# Shaping a minibinder against an MPT63-like protein

An aspartate on a short stretch of helix stood out in a binding site built mostly from loops, with other acidic residues on one side and a cluster of prolines on the other. The site belonged to an MPT63-like domain-containing protein from Mycolicibacter, and the binder was a helical miniprotein of 66 residues. All structures and binding effects described here are model predictions, not experimental findings.

Target sequence: MKFSTTAAKTAAGAAGIAALSVFAATTAMAEPAIQPFGTPEQLHDGAMATSYTVSNLGPANVVIPGYQPHGKLYQADVTARADQGTVTPLVNDFNARAASSTTYHVVNTVPVPGGIPPTPIAQGDQAHGKIYFDVTGPAPDGVVYNDGVQDVLIWTSKA

Starting binder: DFEEFRRRPPDTPDGREYKKLFKRFQQLGNTLEFHRGMMTPEDQRMTIDDYNSTQRKLEEMIAAAQ

Folding the sequences together gives this model.
């Protein structure tokens, strides 16, 4: 069992390279991977790796028991494959995004119809299901995986 | 101080790691609260272990930030 943080690479460097540290800090933010819907994108997290595929973003015509939408429900299909290690899909990292940059969080306070299980996936296995968004503004054209710090993976109709 | 670290983690490698772990901790808690019905006992045990391990790591990071 691993208790690993994502190892911040302790490239404890030569202490005399402060200028490189400054440039590394200003350029350390990685650009997100951007692909069309339906293309697998890999997330690395320490010794674990997950391939996510997001597709079929669009309006949903379902009732989510226990949840009253404020806007229009949208859904997408997600497949998560455990490429390395046992992985747990962090479903709350998914957001829908409109061209205006308006962002809609995934519905996560109740079980959702046909929802992707947010439970462990053994290496070599995969899980599949839906995620839902409460769209209170412009229609989204993308889905973004944000790890709490930055956008990491993006699926979009405009790629 | 560690209360400031918890409330506003700095934009440093340690602060960024804290933000990621905290989001993971919240999501594991959400899973245990709202999604138990789709879990086998083994999934539940693994998820509880992951939740507790993540909590301990967060507490260690807060303590080290003094």
């Amino acid at each position: 069992m691993k208790f690993s943080t994502t190892a911040a690479k302790t490239a404890a460097g030569a202490a005399g390279i402060a200028a490189l540290s400054v440039f590394a800090a200003t350029t350390a933010m990685a650009e997100p991977a951007i692909q069309p819907f339906g293309t697998p994108e890999q997330l690395h997290d320490g010794a674990m790796a997950t391939s996510y595929t997001v597709s079929n973003l669009g309006p949903a015509n379902v009732v989510i028991p226990g949840y009253q939408p404020h806007g229009k429900l949208y859904q997408a299909d997600v497949t998560a494959r455990a490429d390395q290690g046992t992985v747990t899909p962090l479903v709350n990292d998914f957001n829908a995004r409109a061209a205006s940059s308006t962002t809609y969080h995934v519905v996560n306070t109740v079980p959702v119809p046909g929802g992707i299980p947010p439970t462990p996936i053994a290496q070599g296995d995969q899980a599949h299901g839906k995620i839902y968004f409460d769209v209170t503004g412009p229609a989204p054209d993308g889905v973004v995986y944000n790890d709490g710090v930055q956008d990491v993976l993006i699926w979009t109709s405009k790629a | 101080d560690f209360e400031e670290f918890r409330r506003r983690p700095p934009d440093t490698p340690d602060g960024r790691e804290y933000k990621k772990l905290f989001k993971r901790f919240q999501q594991l808690g959400n899973t245990l609260e709202f999604h138990r019905g789709m879990m086998t006992p083994e999934d539940q045990r693994m998820t509880i272990d992951d939740y507790n391990s993540t909590q301990r790591k967060l507490e260690e990071m807060i303590a080290a930030a003094q």

The binder's second helix supplied most of the starting interface. Its Lys23 formed a salt bridge with that aspartate, target Asp93, and its Gln27 hydrogen-bonded to the same residue. Binder Thr31, His35 and Met38 lay against target Pro118, while Asp43 and Met46 of the third helix reached target Pro120. Each step made one change to the best design so far and was judged against it.

## Step 1: R16I

R16I gave what was probably a worse binder, according to the prediction. Arg16, on the binder's second helix, had rested against target Val149. Isoleucine kept that contact, although the binder shifted on the target. A hydrophobic side chain would seem a natural partner for valine, and the contacts did not explain the loss. Arg16 was retained.

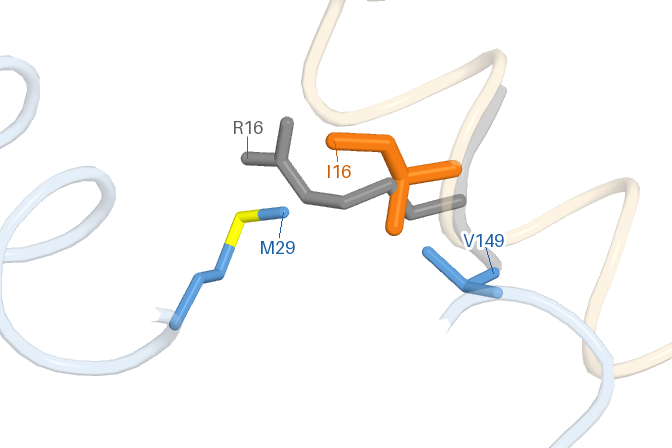
R16I, with the old side chain in gray, the new one in orange, and target Met29 and Val149 in blue. These views use one predicted model apiece and draw its polar contacts as dashes; only those that persist from model to model count as bonds in the text.

## Step 2: M38R

With M38R, the predicted affinity for the target fell. Met38, at the end of the binder's second helix, had lain across target Pro117 and Pro118. Arginine touched target Pro111 instead, the binder moved, and its Asn30 lost a hydrogen bond to the backbone of target Asn108. Proline rings offer a nonpolar surface, which plausibly suited a flexible methionine better than a charged group. The change was dropped.

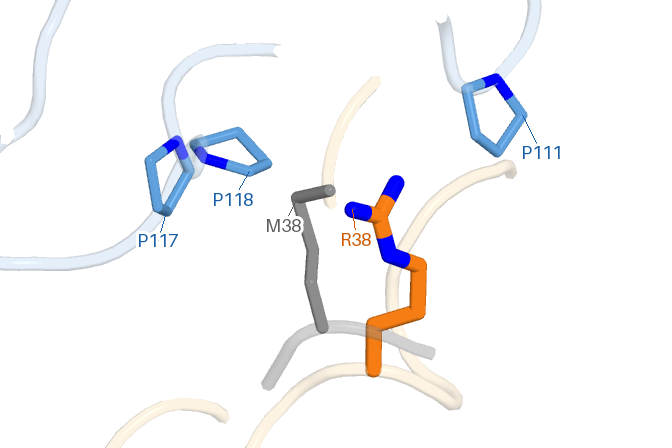
M38R beside target Pro111, Pro117 and Pro118.

## Step 3: K20R

K20R was worth a look, because it improved the modelled binding. Lys20, on the binder's second helix, had leaned on target Asp147 and Val149. Arginine stayed against Asp147, left Val149 and formed a salt bridge with target Asp45. In the adjusted pose, binder Gln27 also gained a hydrogen bond to the backbone of target Asn92.

Arginine reaches slightly farther than lysine and can donate hydrogen bonds in more directions, which may have helped among these aspartates. This variant became the best design so far.

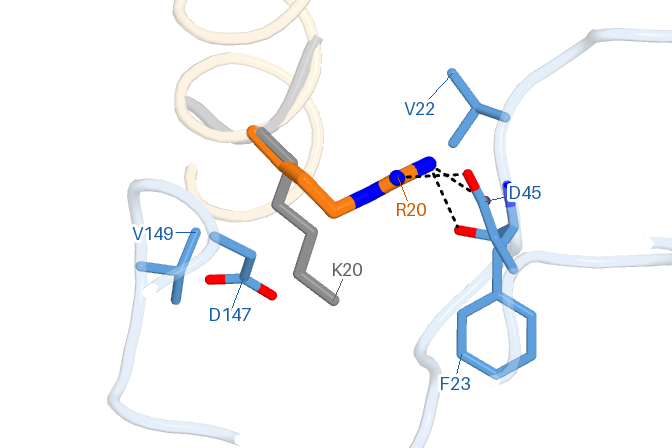
K20R with target Asp45, Asp147 and Val149.

## Step 4: D43F

The model said D43F weakened the interface. Asp43, on the binder's third helix, had touched target Thr119 and Pro120, whereas phenylalanine touched only Pro120. The binder resettled and gained contacts elsewhere, including a hydrogen bond from its Thr31 to the backbone of target Pro118. However, binder Arg20, Met38 and Met46 came away from target Asp147, Pro118 and Pro120, respectively. Aromatic rings often stack well on proline, but this one may have been too bulky for the surrounding fit. Asp43 stayed.

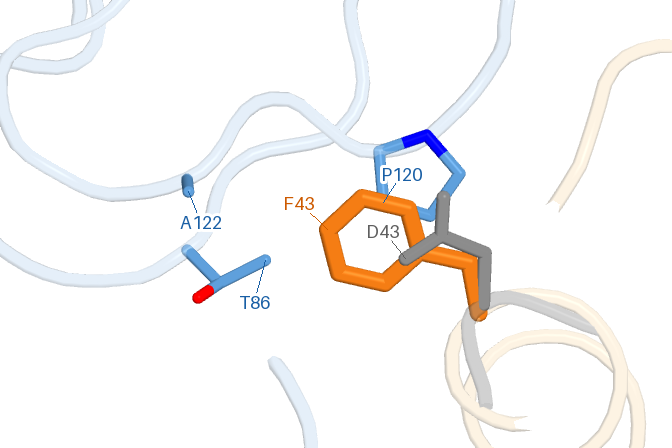
D43F near target Thr86, Pro120 and Ala122.

## Step 5: E42L

Carrying E42L, the binder was expected to attach far less firmly. Neither glutamate nor leucine at this third-helix position made a lasting contact with the target, yet the pose moved. Direct contacts offered no explanation. The glutamate may have supported the binder's own structure, and it was kept.

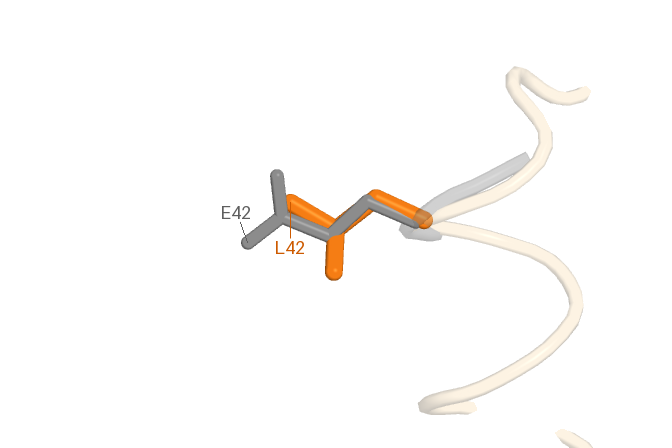
E42L, with no target residue close enough to be drawn.

## Step 6: K19L

K19L was predicted to give a much worse binder. Lys19, on the binder's second helix, had only grazed target Gly148 and Val149, but with leucine the binder could no longer be placed reliably on the target. Such light contact did not account for so large an effect. One possibility was that positive charge helped near this acidic part of the site. The change was discarded.

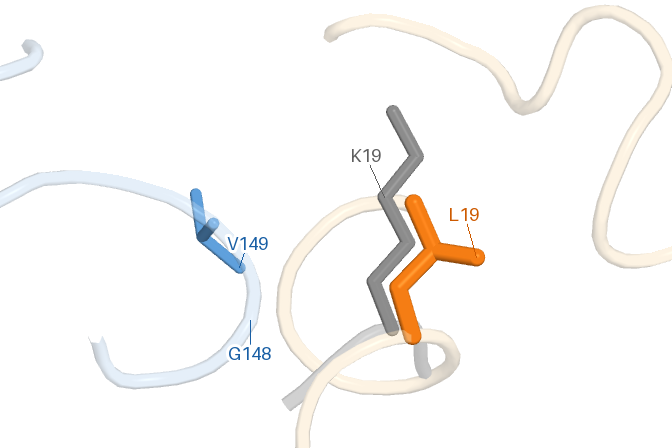
K19L next to target Gly148 and Val149.

## Step 7: E17L

With E17L, the computed affinity fell sharply. Glu17, also on the binder's second helix, had no persistent partner on the target, and the leucine variant had no dependable binding position from which to read a cause. As in step 5, replacing a glutamate with a hydrophobic residue may have disturbed the binder itself. Glu17 remained.

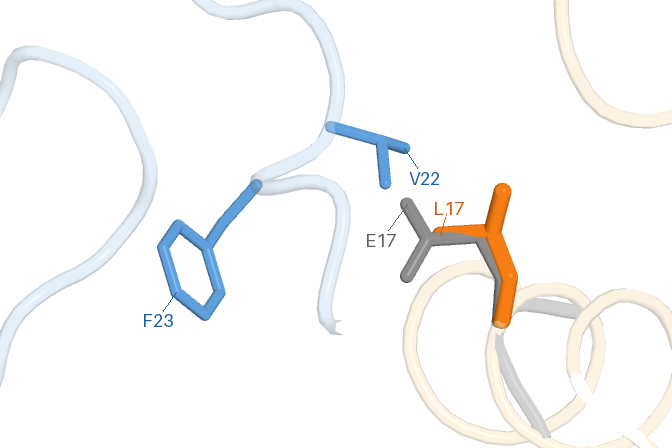
E17L with target Val22 and Phe23.

## Step 8: R45Q

R45Q deserved a look, because it left predicted binding about where it was. Arg45, on the binder's third helix, made no sustained contact with the target, and neither did glutamine. Exchanging a charged side chain for a neutral but still polar one appeared tolerable here. With nothing gained, the change was not carried forward.

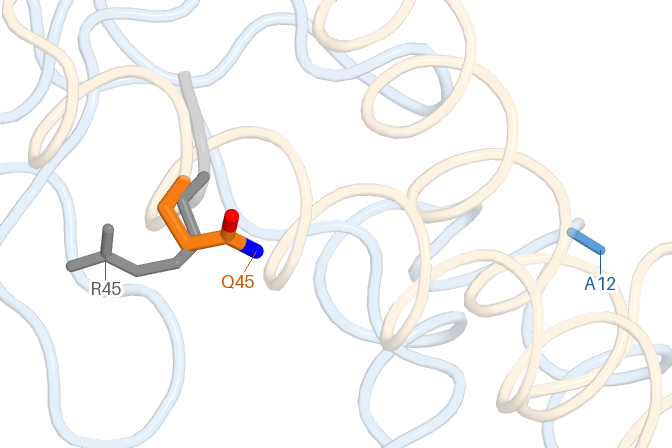
R45Q with target Ala12.

## Step 9: R20N

According to the model, R20N greatly weakened the interface. Binder Arg20 had paired with target Asp45 and rested against Asp147, while the asparagine variant could not be positioned with any confidence. Asparagine is short and uncharged. Taken with step 3, this suggested that the position needed reach and positive charge, which lysine supplied and arginine supplied better. Arg20 was kept.

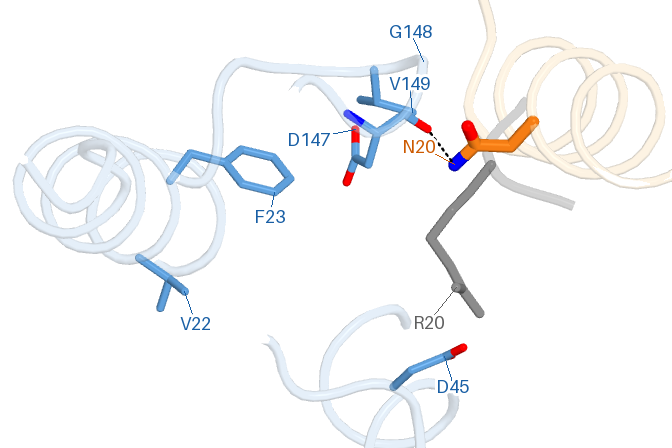
R20N among target Asp45, Asp147, Gly148 and Val149.

## Step 10: M38H

Carrying M38H, the binder was predicted to hold the target less firmly. Where binder Met38 had covered target Pro117 and Pro118, histidine found no stable contact. The pose changed, bringing binder Phe34 onto target Pro111 and taking binder Lys23 off target Gly148. Both arginine and histidine had now fared worse than methionine, consistent with a preference for a pliable, nonpolar side chain against the prolines. Met38 stayed.

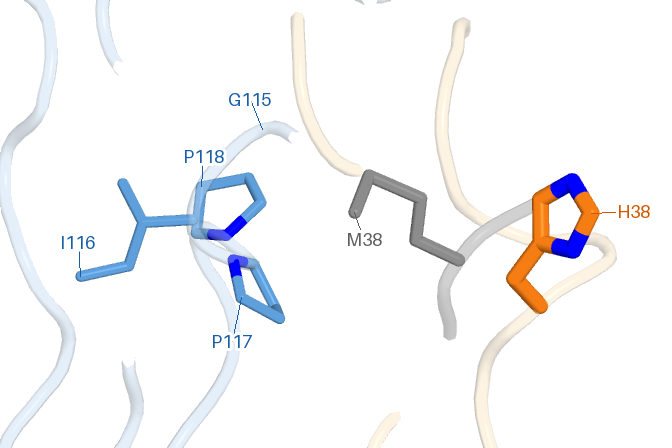
M38H beside target Gly115, Ile116, Pro117 and Pro118.

## Step 11: R24I

R24I came out of the prediction as probably a worse binder. Arg24, midway along the binder's second helix, had lain against target Leu90, and isoleucine did the same. As the binder shifted, its Gln27 and Thr31 gained hydrogen bonds to the target backbone and its Phe34 met target Pro111. Against that, binder Arg20 lost its salt bridge with target Asp45, and binder Lys23 and Met38 lost some packing. Removing a positive charge near Asp45 may have cost more than a hydrophobic match with Leu90 could repay. The change was dropped.

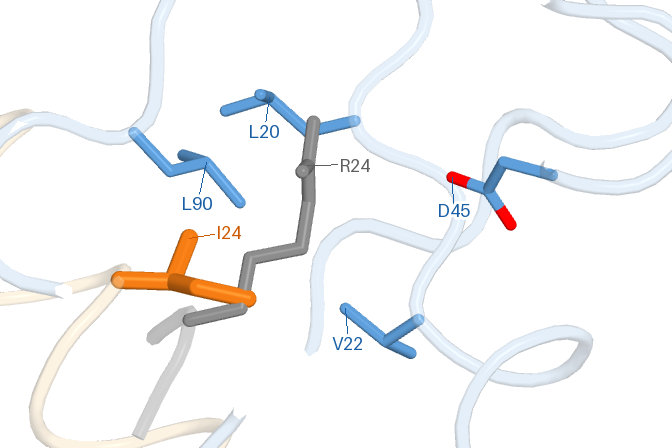
R24I with target Leu20, Val22, Asp45 and Leu90.

## Step 12: K23F

With K23F, the predicted affinity stayed roughly where it was. Lys23, on the binder's second helix, had made the salt bridge with target Asp93, touched Gly148 and hydrogen-bonded to the backbone of Asn146. Phenylalanine gave up the polar bonds and, in a shifted pose, lay against target Asp93, Asp147 and Gly148.

Broader packing may have offset the loss. Charged groups must shed water to pair, so a salt bridge can be worth less than it appears. The best design so far kept Lys23.

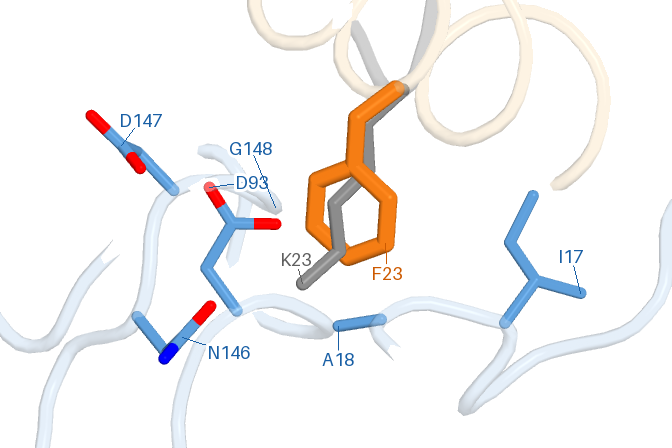
K23F with target Asp93, Asn146, Asp147 and Gly148.

## Step 13: D49G

D49G merited attention, because it impaired the computed binding. Neither Asp49, on the binder's third helix, nor the glycine replacing it held a contact with the target, although the pose moved. The contacts therefore gave no reason. Glycine tends to destabilize helices, and it may have loosened the one that presented binder Asp43 and Met46. Asp49 was retained.

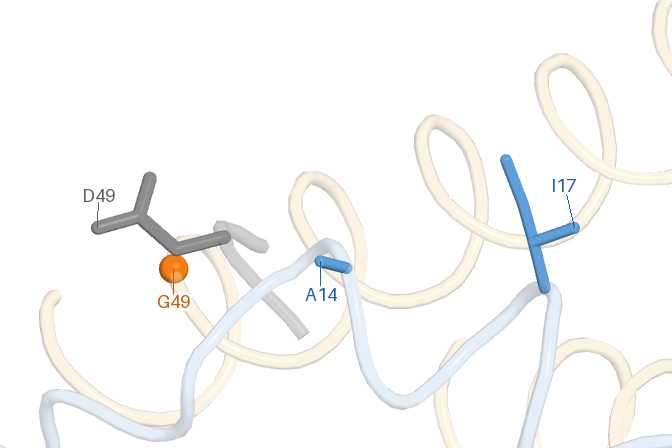
D49G with target Ala14 and Ile17.

## Step 14: M46I

The model said M46I strengthened the interface. In the best design so far, Met46 of the third helix touched only target Pro120, whereas isoleucine touched both Pro120 and Thr86. The binder resettled, with its Thr31 trading packing against target Pro118 for a hydrogen bond to that residue's backbone. Binder Met38 moved from target Pro118 to Thr119, and binder Asn30 lost its bond to target Asn108.

The compact, branched isoleucine may have fitted the proline ring and neighbouring threonine more snugly. The design carried forward was now K20R + M46I.

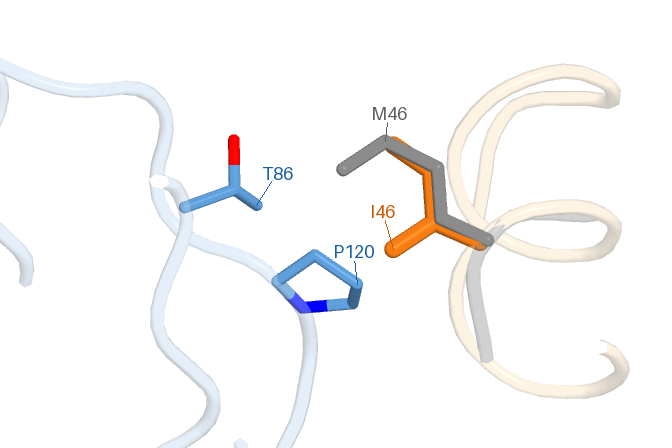
M46I beside target Thr86 and Pro120.

## Step 15: R6E

Carrying R6E, the binder was expected to attach with about equal firmness. Position 6 lay on the binder's first helix, and neither arginine nor glutamate there engaged the target steadily. The pose moved, but reversing the charge made little apparent difference, and the change was not adopted.

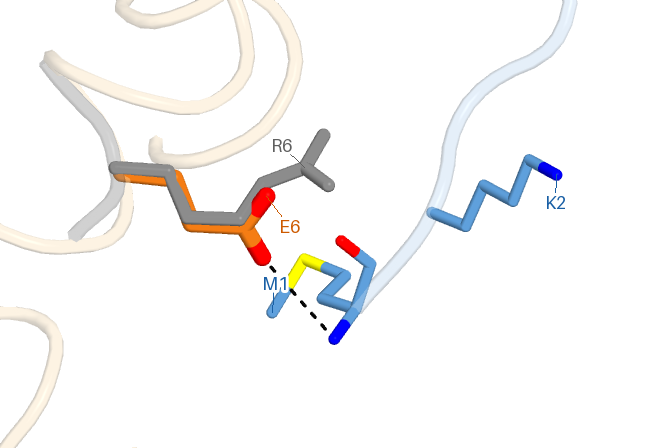
R6E with target Met1 and Lys2.

## Step 16: R6Y

R6Y was probably a neutral change, as modelled. Tyrosine, like the arginine it replaced, found no lasting partner on the target, though the pose again shifted. Positive, negative and aromatic side chains had now fared alike, suggesting that this first-helix position contributed little to recognition. Arg6 stayed.

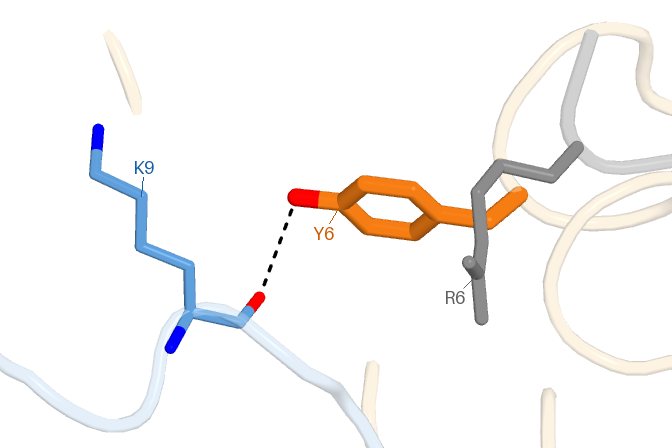
R6Y with target Lys9.

## Step 17: M61L

With M61L, the predicted affinity rose. Neither methionine nor leucine at this position, late in the binder's third helix, made a persistent target contact, but the pose changed. Binder Lys19 and Arg20 settled against target Val149, and binder Asn30 regained its hydrogen bond to the backbone of target Asn108. In exchange, binder Arg20 lost its salt bridge with target Asp45, Gln27 its hydrogen bond to target Asp93, and Ile46 its contact with target Thr86.

These mixed gains and losses did not clearly explain the improvement. Leucine may have altered how the binder's helices packed together. The best design so far became K20R + M46I + M61L.

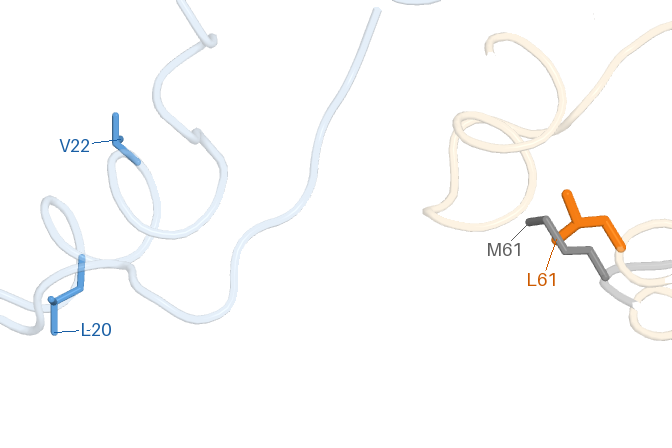
M61L with target Leu20 and Val22.

## Step 18: K19R

K19R was worth examining, because it hardly moved the predicted binding. Binder Lys19 now rested on target Val149, while arginine only brushed Asp147, Gly148 and Val149. Set beside the large loss with leucine in step 6, this suggested that a positive, or at least polar, side chain mattered more here than close packing. Lys19 was kept.

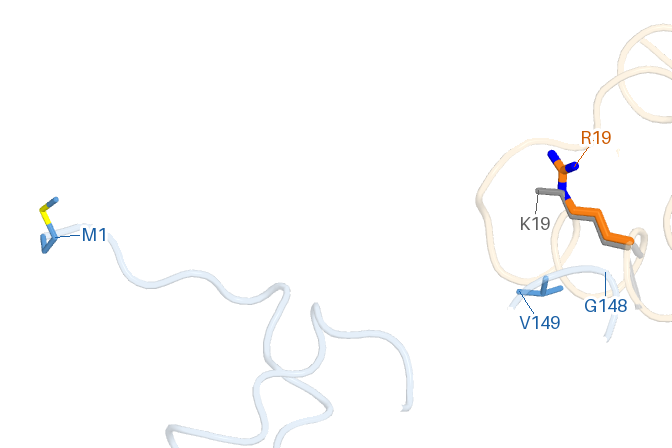
K19R with target Met1, Gly148 and Val149.

## The final design

The best design overall was K20R + M46I + M61L. It was predicted to bind far better than the starting design, and its interface was modelled with confidence.

Final binder: DFEEFRRRPPDTPDGREYKRLFKRFQQLGNTLEFHRGMMTPEDQRITIDDYNSTQRKLEELIAAAQ

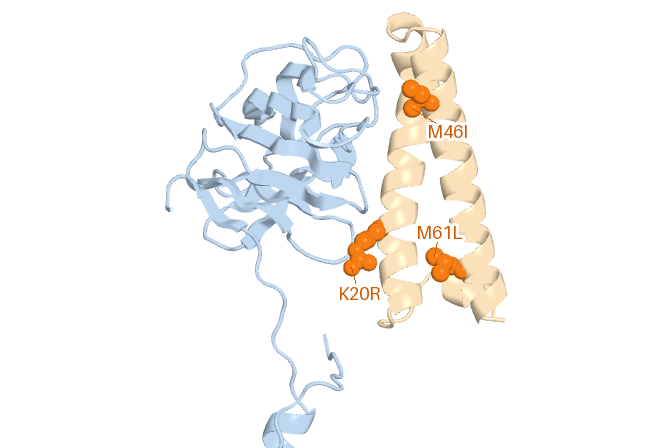
The whole final complex, with the target in pale blue, the binder in pale orange and the side chains that differ from the start as orange spheres.

## What this target wants from a binder

At the acidic end of the site, the predictions favored long, positively charged side chains at binder positions 16, 19, 20 and 24. In the final model, Arg16, Lys19 and Arg20 lay against target Val149, Arg20 formed a salt bridge with target Asp147, and Arg24 paired with target Asp45 while covering Leu90. Binder Lys23 paired with target Asp93, although phenylalanine served about as well.

In the middle, binder Gln27, Asn30 and Thr31 hydrogen-bonded to the target backbone, and Phe34 and His35 met target Pro111 and Pro118. These positions were never varied, so their preferences remained untested. Along target Pro117 to Pro120, the predictions favored flexible, nonpolar methionine at binder position 38, small aspartate over phenylalanine at 43, and branched isoleucine at 46. Away from the interface, they preferred leucine to methionine at 61.

The predictions argued against aliphatic replacements at binder positions 16, 19 and 24, a short neutral residue at 20, and charged or polar ones at 38. They also disfavored leucine at 17 or 42 and glycine at 49, so a position without steady target contact was not necessarily free to change.